# Designing a nanobody against a CREG-like protein

The target is a CREG-like beta-barrel domain-containing protein from Bradymonadales.

Target sequence: MVECEKESGELEELRSEARALLKEARTGVLATLGRAEGTPYASVVDVAGAPKGGDLLLLLSDLAEHTRNLRVDARASVVVADAQGEGEVLERGRASFQGRVESVRGEALEALREHYLRCHPQARGYVGFADFNLYVLRVDRVRFVAGFGRMGWIEGEVWHALTED

Starting nanobody, numbered sequentially: QVQLQESGGGLVQAGGSLRLSCAAAGRIFSINFMGWFRQAPGKEREFVGTMNWPSDSTYYADSVKGRFIISRDNAKNTVYLQMNSLKPEDTAVYYCAAFVFDEALDIFTLYWGQGTQVTVSS

All structures and binding outcomes here are computational estimates, and none has been measured.

## The CDR2 and CDR3 loops

What does Asn52Tyr + Phe99Tyr do, given that the binder's Asn52 rests on target Phe129 and its Phe99 on target Tyr126?

Result: The mutant ranks far worse than the start and has no reliable modelled pose. The added ring or hydroxyls may fit poorly, but neither change is tested alone.

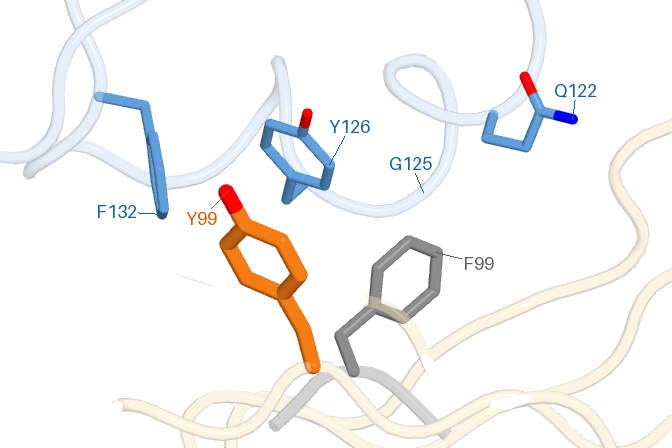
Phe99Tyr near target Gln122, Gly125 and Tyr126, with the old side chain gray, the new one orange and target residues blue. Here and below, any dashes link polar atoms that lie close in one sampled model; the text goes by what most predictions agree on, which may be fewer bonds.

Ile107 in CDR3 lies against target Val44. How does Ile107Arg fare?

Result: It ranks better and becomes the current lead. Arg107 only grazes Val44, while binder Tyr59 gains hydrogen bonds to the target backbone at Arg124, Tyr126 and Val127. The benefit may come from a shift in how the nanobody sits, since the local contacts do not explain it.

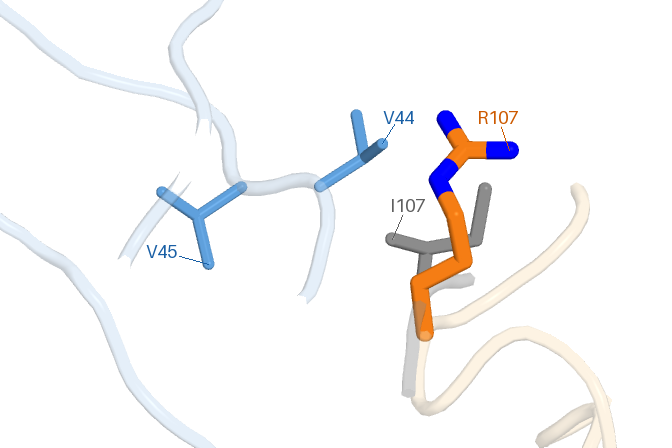
Ile107Arg beside target Val44 and Val45.

Binder Tyr59 hydrogen-bonds to the backbone of target Arg124, Tyr126, Val127 and Gly128, and binder Phe101 covers target Leu63 and Ala64. What follows from Tyr59Ser + Phe101Leu?

Result: A large predicted loss, with no dependable pose. Serine is probably too short to put its hydroxyl where tyrosine does, and leucine may cover less surface than the ring.

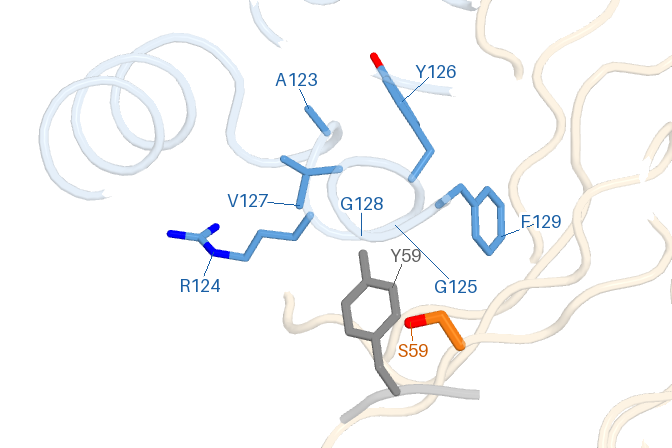
Tyr59Ser beside the target stretch from Ala123 to Phe129.

Phe33 in CDR1 meets target Tyr126, Phe129 and Phe132. What if it changes along with the backbone-binding tyrosine, in Phe33Met + Tyr59Val?

Result: The modelled interaction gets weaker. Met33 keeps all three aromatic partners, and Val59 still touches target Gly128 and Phe129. Valine has no hydroxyl, however, and the missing hydrogen bonds are the likeliest cost.

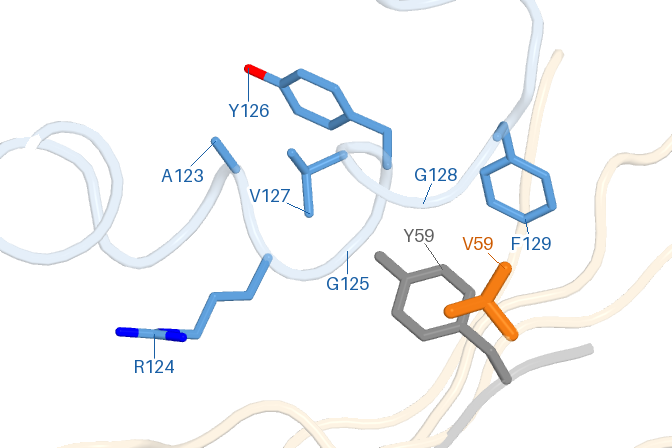
Tyr59Val with target Arg124, Tyr126, Val127, Gly128 and Phe129.

Binder Met34 has no consistent target contact, while Asn52 leans on target Phe129. How does Met34Ala + Asn52Arg compare with the current lead?

Result: The pair is predicted to boost binding, and both changes are kept. Arg52 stays against Phe129 and adds a salt bridge to target Asp131, while Ala34 remains out of contact. Arginine's long stem and charged tip plausibly suit this aromatic and acidic patch, although an indirect effect of Ala34 is possible.

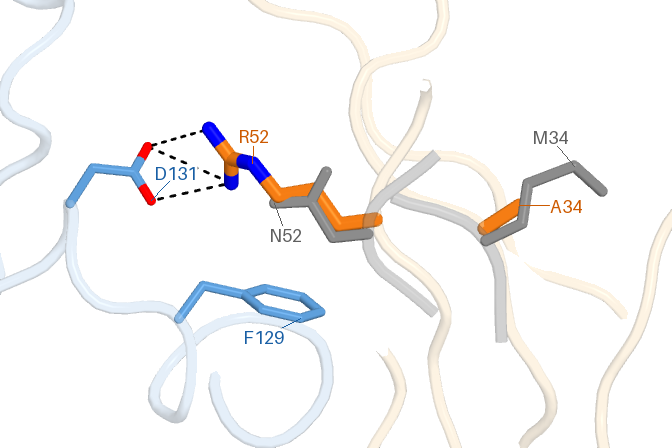
Met34Ala + Asn52Arg with target Phe129 and Asp131.

## Around the target's aromatic cluster

In CDR3, Phe99 contacts target Gly125 and Tyr126, and Phe108 contacts target Ser61 and Phe132. What is the effect of Phe99Trp + Phe108Met?

Result: The mutant ranks far worse. Trp99 adds a hydrogen bond to the backbone of target Gln122, and Met108 lies on target Tyr126 and Phe132, but binder Phe37, Thr50 and Tyr59 each lose an interaction. The bulkier tryptophan may push neighboring parts of the interface apart.

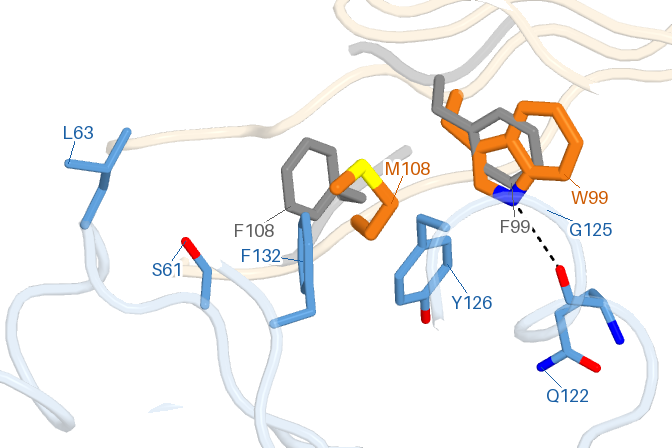
Phe99Trp + Phe108Met among target Ser61, Gln122, Tyr126 and Phe132.

In the current lead, Arg107 touches target Val44 and now forms a salt bridge with target Asp46, while Phe99 sits on target Gly125 and Tyr126. What about Phe99Tyr + Arg107Asp?

Result: This is expected to hurt binding badly, and no convincing complex emerges. Aspartate would probably be repelled by Asp46. Phe99Tyr has now appeared in two large predicted losses, so its hydroxyl is also suspect.

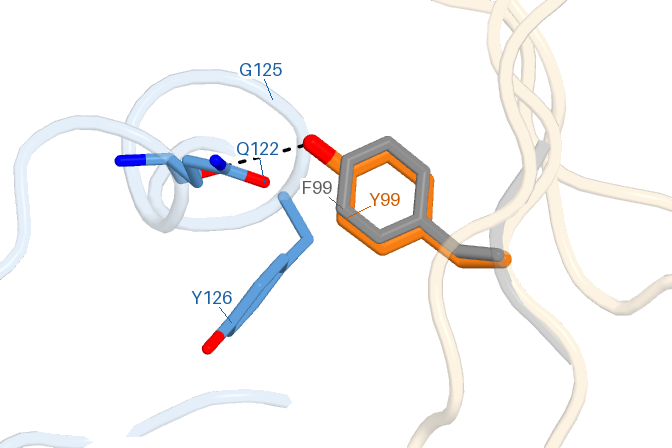
Phe99Tyr next to target Gln122, Gly125 and Tyr126.

Binder Asn32 just brushes target Leu63. What happens with Asn32Leu + Phe99Ile, which also replaces the ring lying on target Gly125 and Tyr126?

Result: Predicted binding drops sharply, and the pose is uncertain. A branched side chain may be a poor substitute for a flat ring here, though Leu32 could contribute.

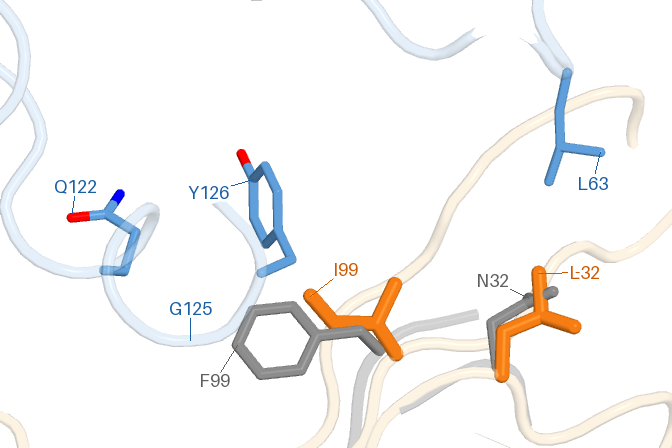
Asn32Leu + Phe99Ile laid onto the earlier design's pose, with target Leu63, Gly125 and Tyr126.

Binder Phe33 contacts three target aromatics, and Arg52 links target Phe129 and Asp131. How does Phe33Trp + Arg52Ile rank?

Result: Far worse, without a trustworthy pose. Isoleucine cannot form the salt bridge, and tryptophan may be too large for the aromatic cluster.

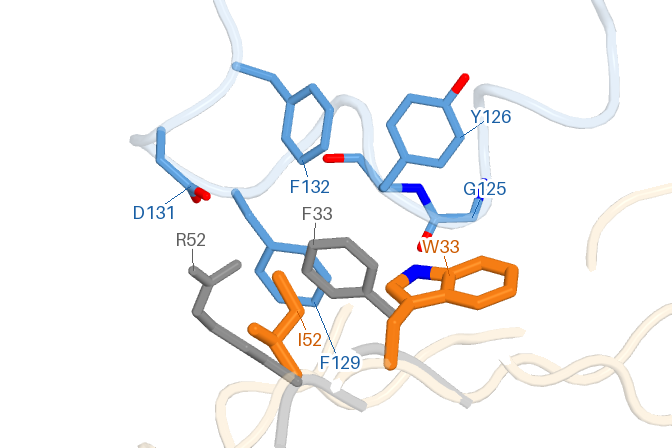
Phe33Trp + Arg52Ile laid onto the earlier design's pose, with target Tyr126, Phe129, Asp131 and Phe132.

Binder Asp106 hydrogen-bonds to target Tyr41 and His66 and to the backbone of Glu65 and His66. What does Phe33Ala + Asp106Ala do to this site and to Phe33's aromatic contacts?

Result: The modelled interaction gets much weaker. Ala33 keeps only target Phe129, Ala106 keeps only target Ala64, and binder Phe101 loses target Leu63 and Ala64. Two anchors are probably removed together, so their shares cannot be separated.

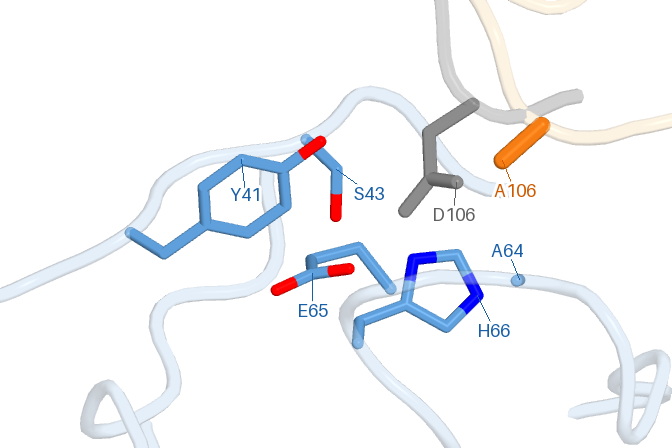
Asp106Ala with target Tyr41, Ala64, Glu65 and His66.

## The CDR3 flank and the polar contacts

Binder Phe108 touches target Ser61 and Phe132, Thr109 has no steady partner, and Leu110 rests on target Gln122. What comes of Phe108Ile + Thr109Leu + Leu110Asp?

Result: A predicted gain, and all three changes join the current lead. Ile108 sits against target Tyr126 and Phe132, Leu109 stays out of contact, and Asp110 only skims Gln122. Binder Phe37 now reaches target Gly125, and Phe99 reaches Gln122. The surfaces may settle closer together, but no single change can take the credit.

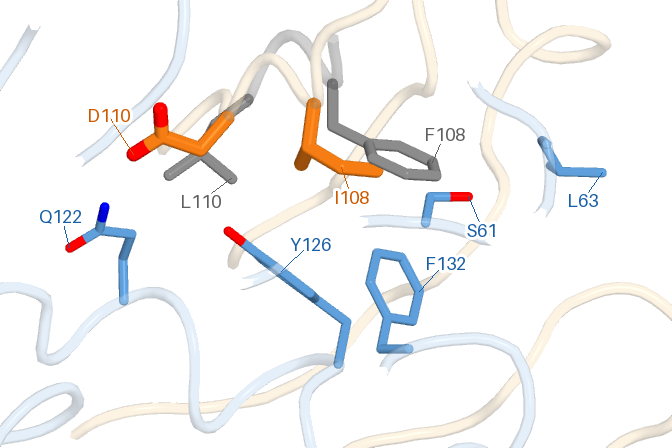
Phe108Ile + Leu110Asp with target Ser61, Gln122, Tyr126 and Phe132.

Binder Asp106 bonds to target Tyr41, Glu65 and His66, while Arg107 pairs with target Asp46 and now bonds to the Val44 backbone. How does Asp106Asn + Arg107Lys do?

Result: It is predicted to diminish binding. Asn106 keeps the bonds to Tyr41 and Glu65 but loses His66, and Lys107 keeps the salt bridge but loses Val44. Even these close relatives seem unable to reproduce the bonding of a carboxylate and a guanidinium group.

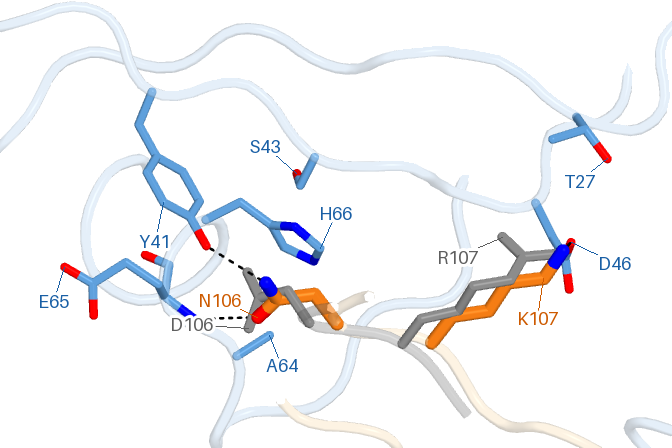
Asp106Asn + Arg107Lys with target Tyr41, Asp46, Glu65 and His66.

Binder Thr50 hydrogen-bonds to the backbone of target Gly125 and touches Phe129. With Arg107 still on target Val44 and Asp46, what does Thr50Gln + Arg107Lys bring?

Result: The mutant ranks far worse and cannot be placed reliably. Lys107 also occurs in the previous, milder predicted loss, which suggests that glutamine is too long for the space beside Gly125.

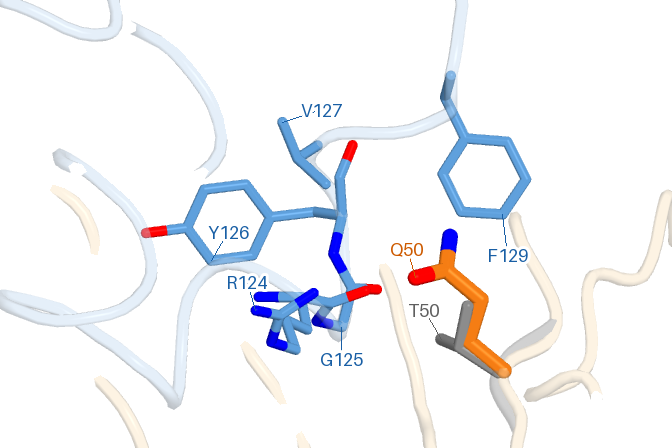
Thr50Gln laid onto the earlier design's pose, near target Gly125 and Phe129.

## CDR2 and the interface rim

Binder Ser57 lightly touches target Phe129, and Tyr59 bonds to the nearby target backbone. What is predicted for Ser57Trp + Tyr59Phe?

Result: The modelled interaction weakens. Trp57 makes little contact despite its size, and binder Thr50 loses Phe129. Phe59 stays on target Gly128 and Phe129 without the hydrogen bonds, again pointing to the tyrosine hydroxyl.

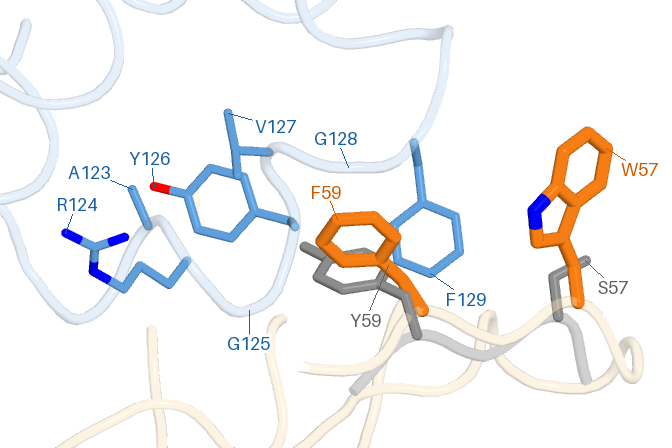
Ser57Trp + Tyr59Phe along target Ala123 to Phe129.

Ile28 in CDR1 makes no lasting contact with the target. Where does Ile28Thr rank?

Result: About the same, so the current lead stays. Thr28 also has no target partner, which probably explains the lack of effect.

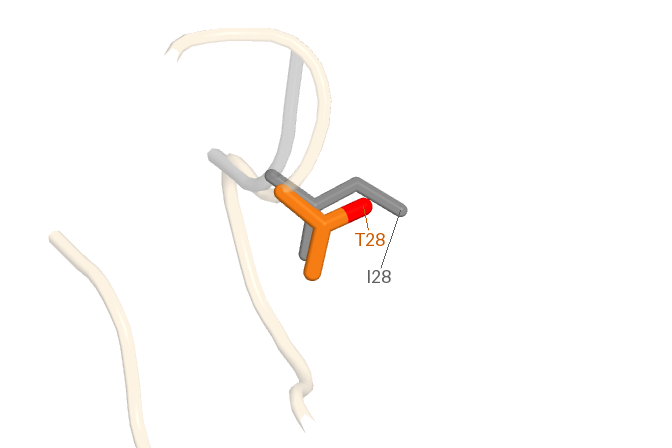
Ile28Thr, with no target residue close enough to draw.

Neither Pro54 in CDR2 nor Glu103 in CDR3 steadily contacts the target. What does Pro54Ser + Glu103Arg do?

Result: The pair is expected to help binding and is carried forward. Ser54 makes no steady contact, Arg103 comes near the similarly charged target Arg68, and binder Asp106 loses its hydrogen bond to the target His66 side chain. These contacts do not explain the gain.

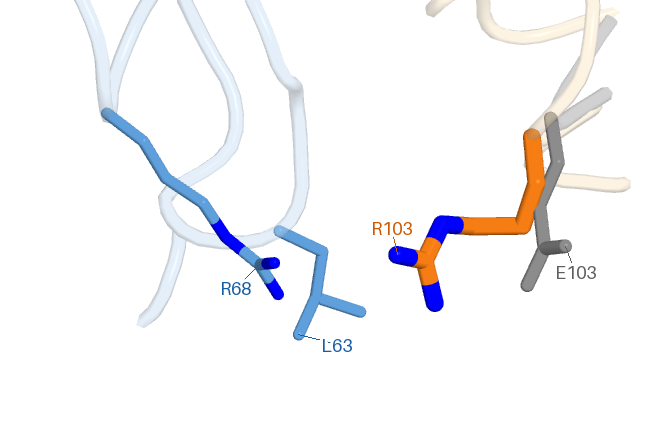
Glu103Arg with target Leu63 and Arg68.

Binder Phe33 meets the target's aromatic cluster, Tyr59 bonds to its backbone, and Leu105 grazes target Ser43 and Val44. How does Phe33Ser + Tyr59Ala + Leu105Phe fare?

Result: A large predicted loss. Ser33 bonds to the backbone of target Gly125 but keeps only Phe129 of the three aromatics, and neither Ala59 nor Phe105 holds a contact. One new hydrogen bond apparently cannot replace what the two rings provide.

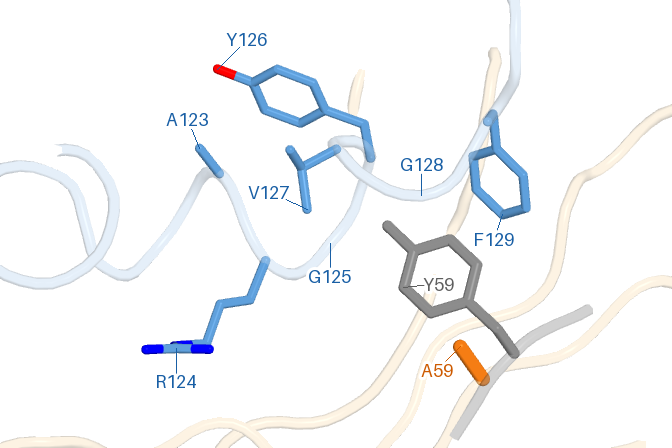
Tyr59Ala facing target Ala123 to Phe129.

Binder Thr50 bonds to target Gly125, and Phe101 now covers target Ser61, Leu63 and Ala64. What happens with Thr50Ile + Phe101Leu?

Result: The mutant ranks far worse. Ile50 still touches target Gly125 and Phe129 but lacks the hydrogen bond, Leu101 scarcely reaches Ser61 and Leu63, and binder Tyr59 loses some backbone bonds. The threonine hydroxyl and the phenylalanine ring may both help seat the nanobody.

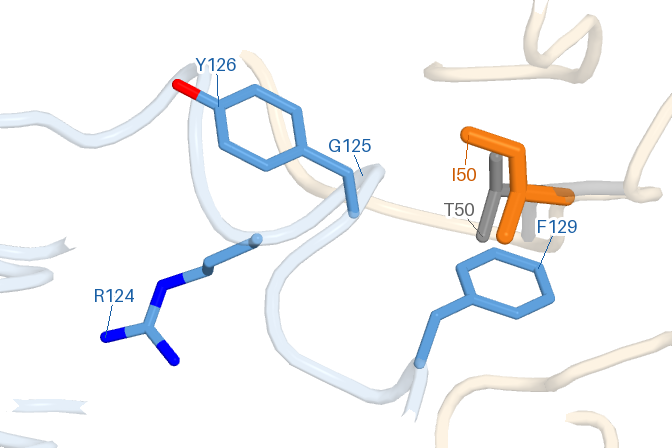
Thr50Ile with target Arg124, Gly125, Tyr126 and Phe129.

## The whole interface

The best design carries Met34Ala + Asn52Arg + Pro54Ser + Glu103Arg + Ile107Arg + Phe108Ile + Thr109Leu + Leu110Asp. It ranks far better than the start, and its interface is predicted with confidence.

Final sequence: QVQLQESGGGLVQAGGSLRLSCAAAGRIFSINFAGWFRQAPGKEREFVGTMRWSSDSTYYADSVKGRFIISRDNAKNTVYLQMNSLKPEDTAVYYCAAFVFDRALDRILDYWGQGTQVTVSS

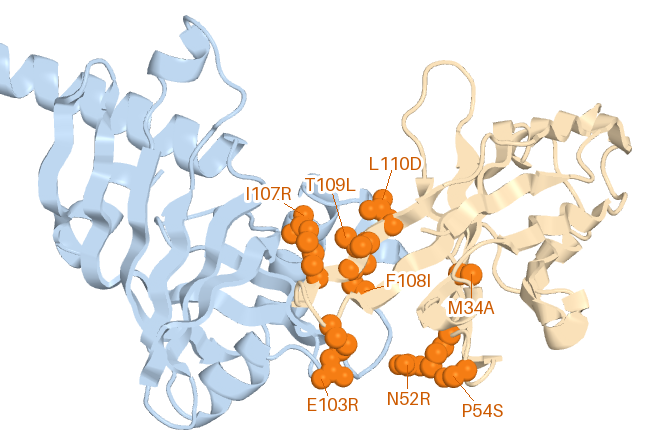
The final complex, with the target pale blue, the binder pale orange and side chains that differ from the start as orange spheres.

Along the target's Gln122 to Phe132 stretch, the predictions favor close packing combined with hydrogen bonds to the backbone. Binder Phe33, Phe99 and Ile108 meet the aromatic cluster, with framework Phe37 and Phe47 alongside. The hydroxyls of binder Thr50 and Tyr59 suit the backbone, and Arg52 complements target Asp131.

On the neighboring surface, they favor binder Phe101 over target Leu63 and Ala64, Asp106 at target Tyr41, Glu65 and His66, and Arg107 at target Val44 and Asp46.

The predictions argue against removing the hydroxyls at binder positions 50 and 59, replacing phenylalanine at 33, 99 or 101, and giving up the charges at 52, 106 or 107. Most of this advice rests on combined changes, since Ile107Arg is the only predicted gain isolated by a single change.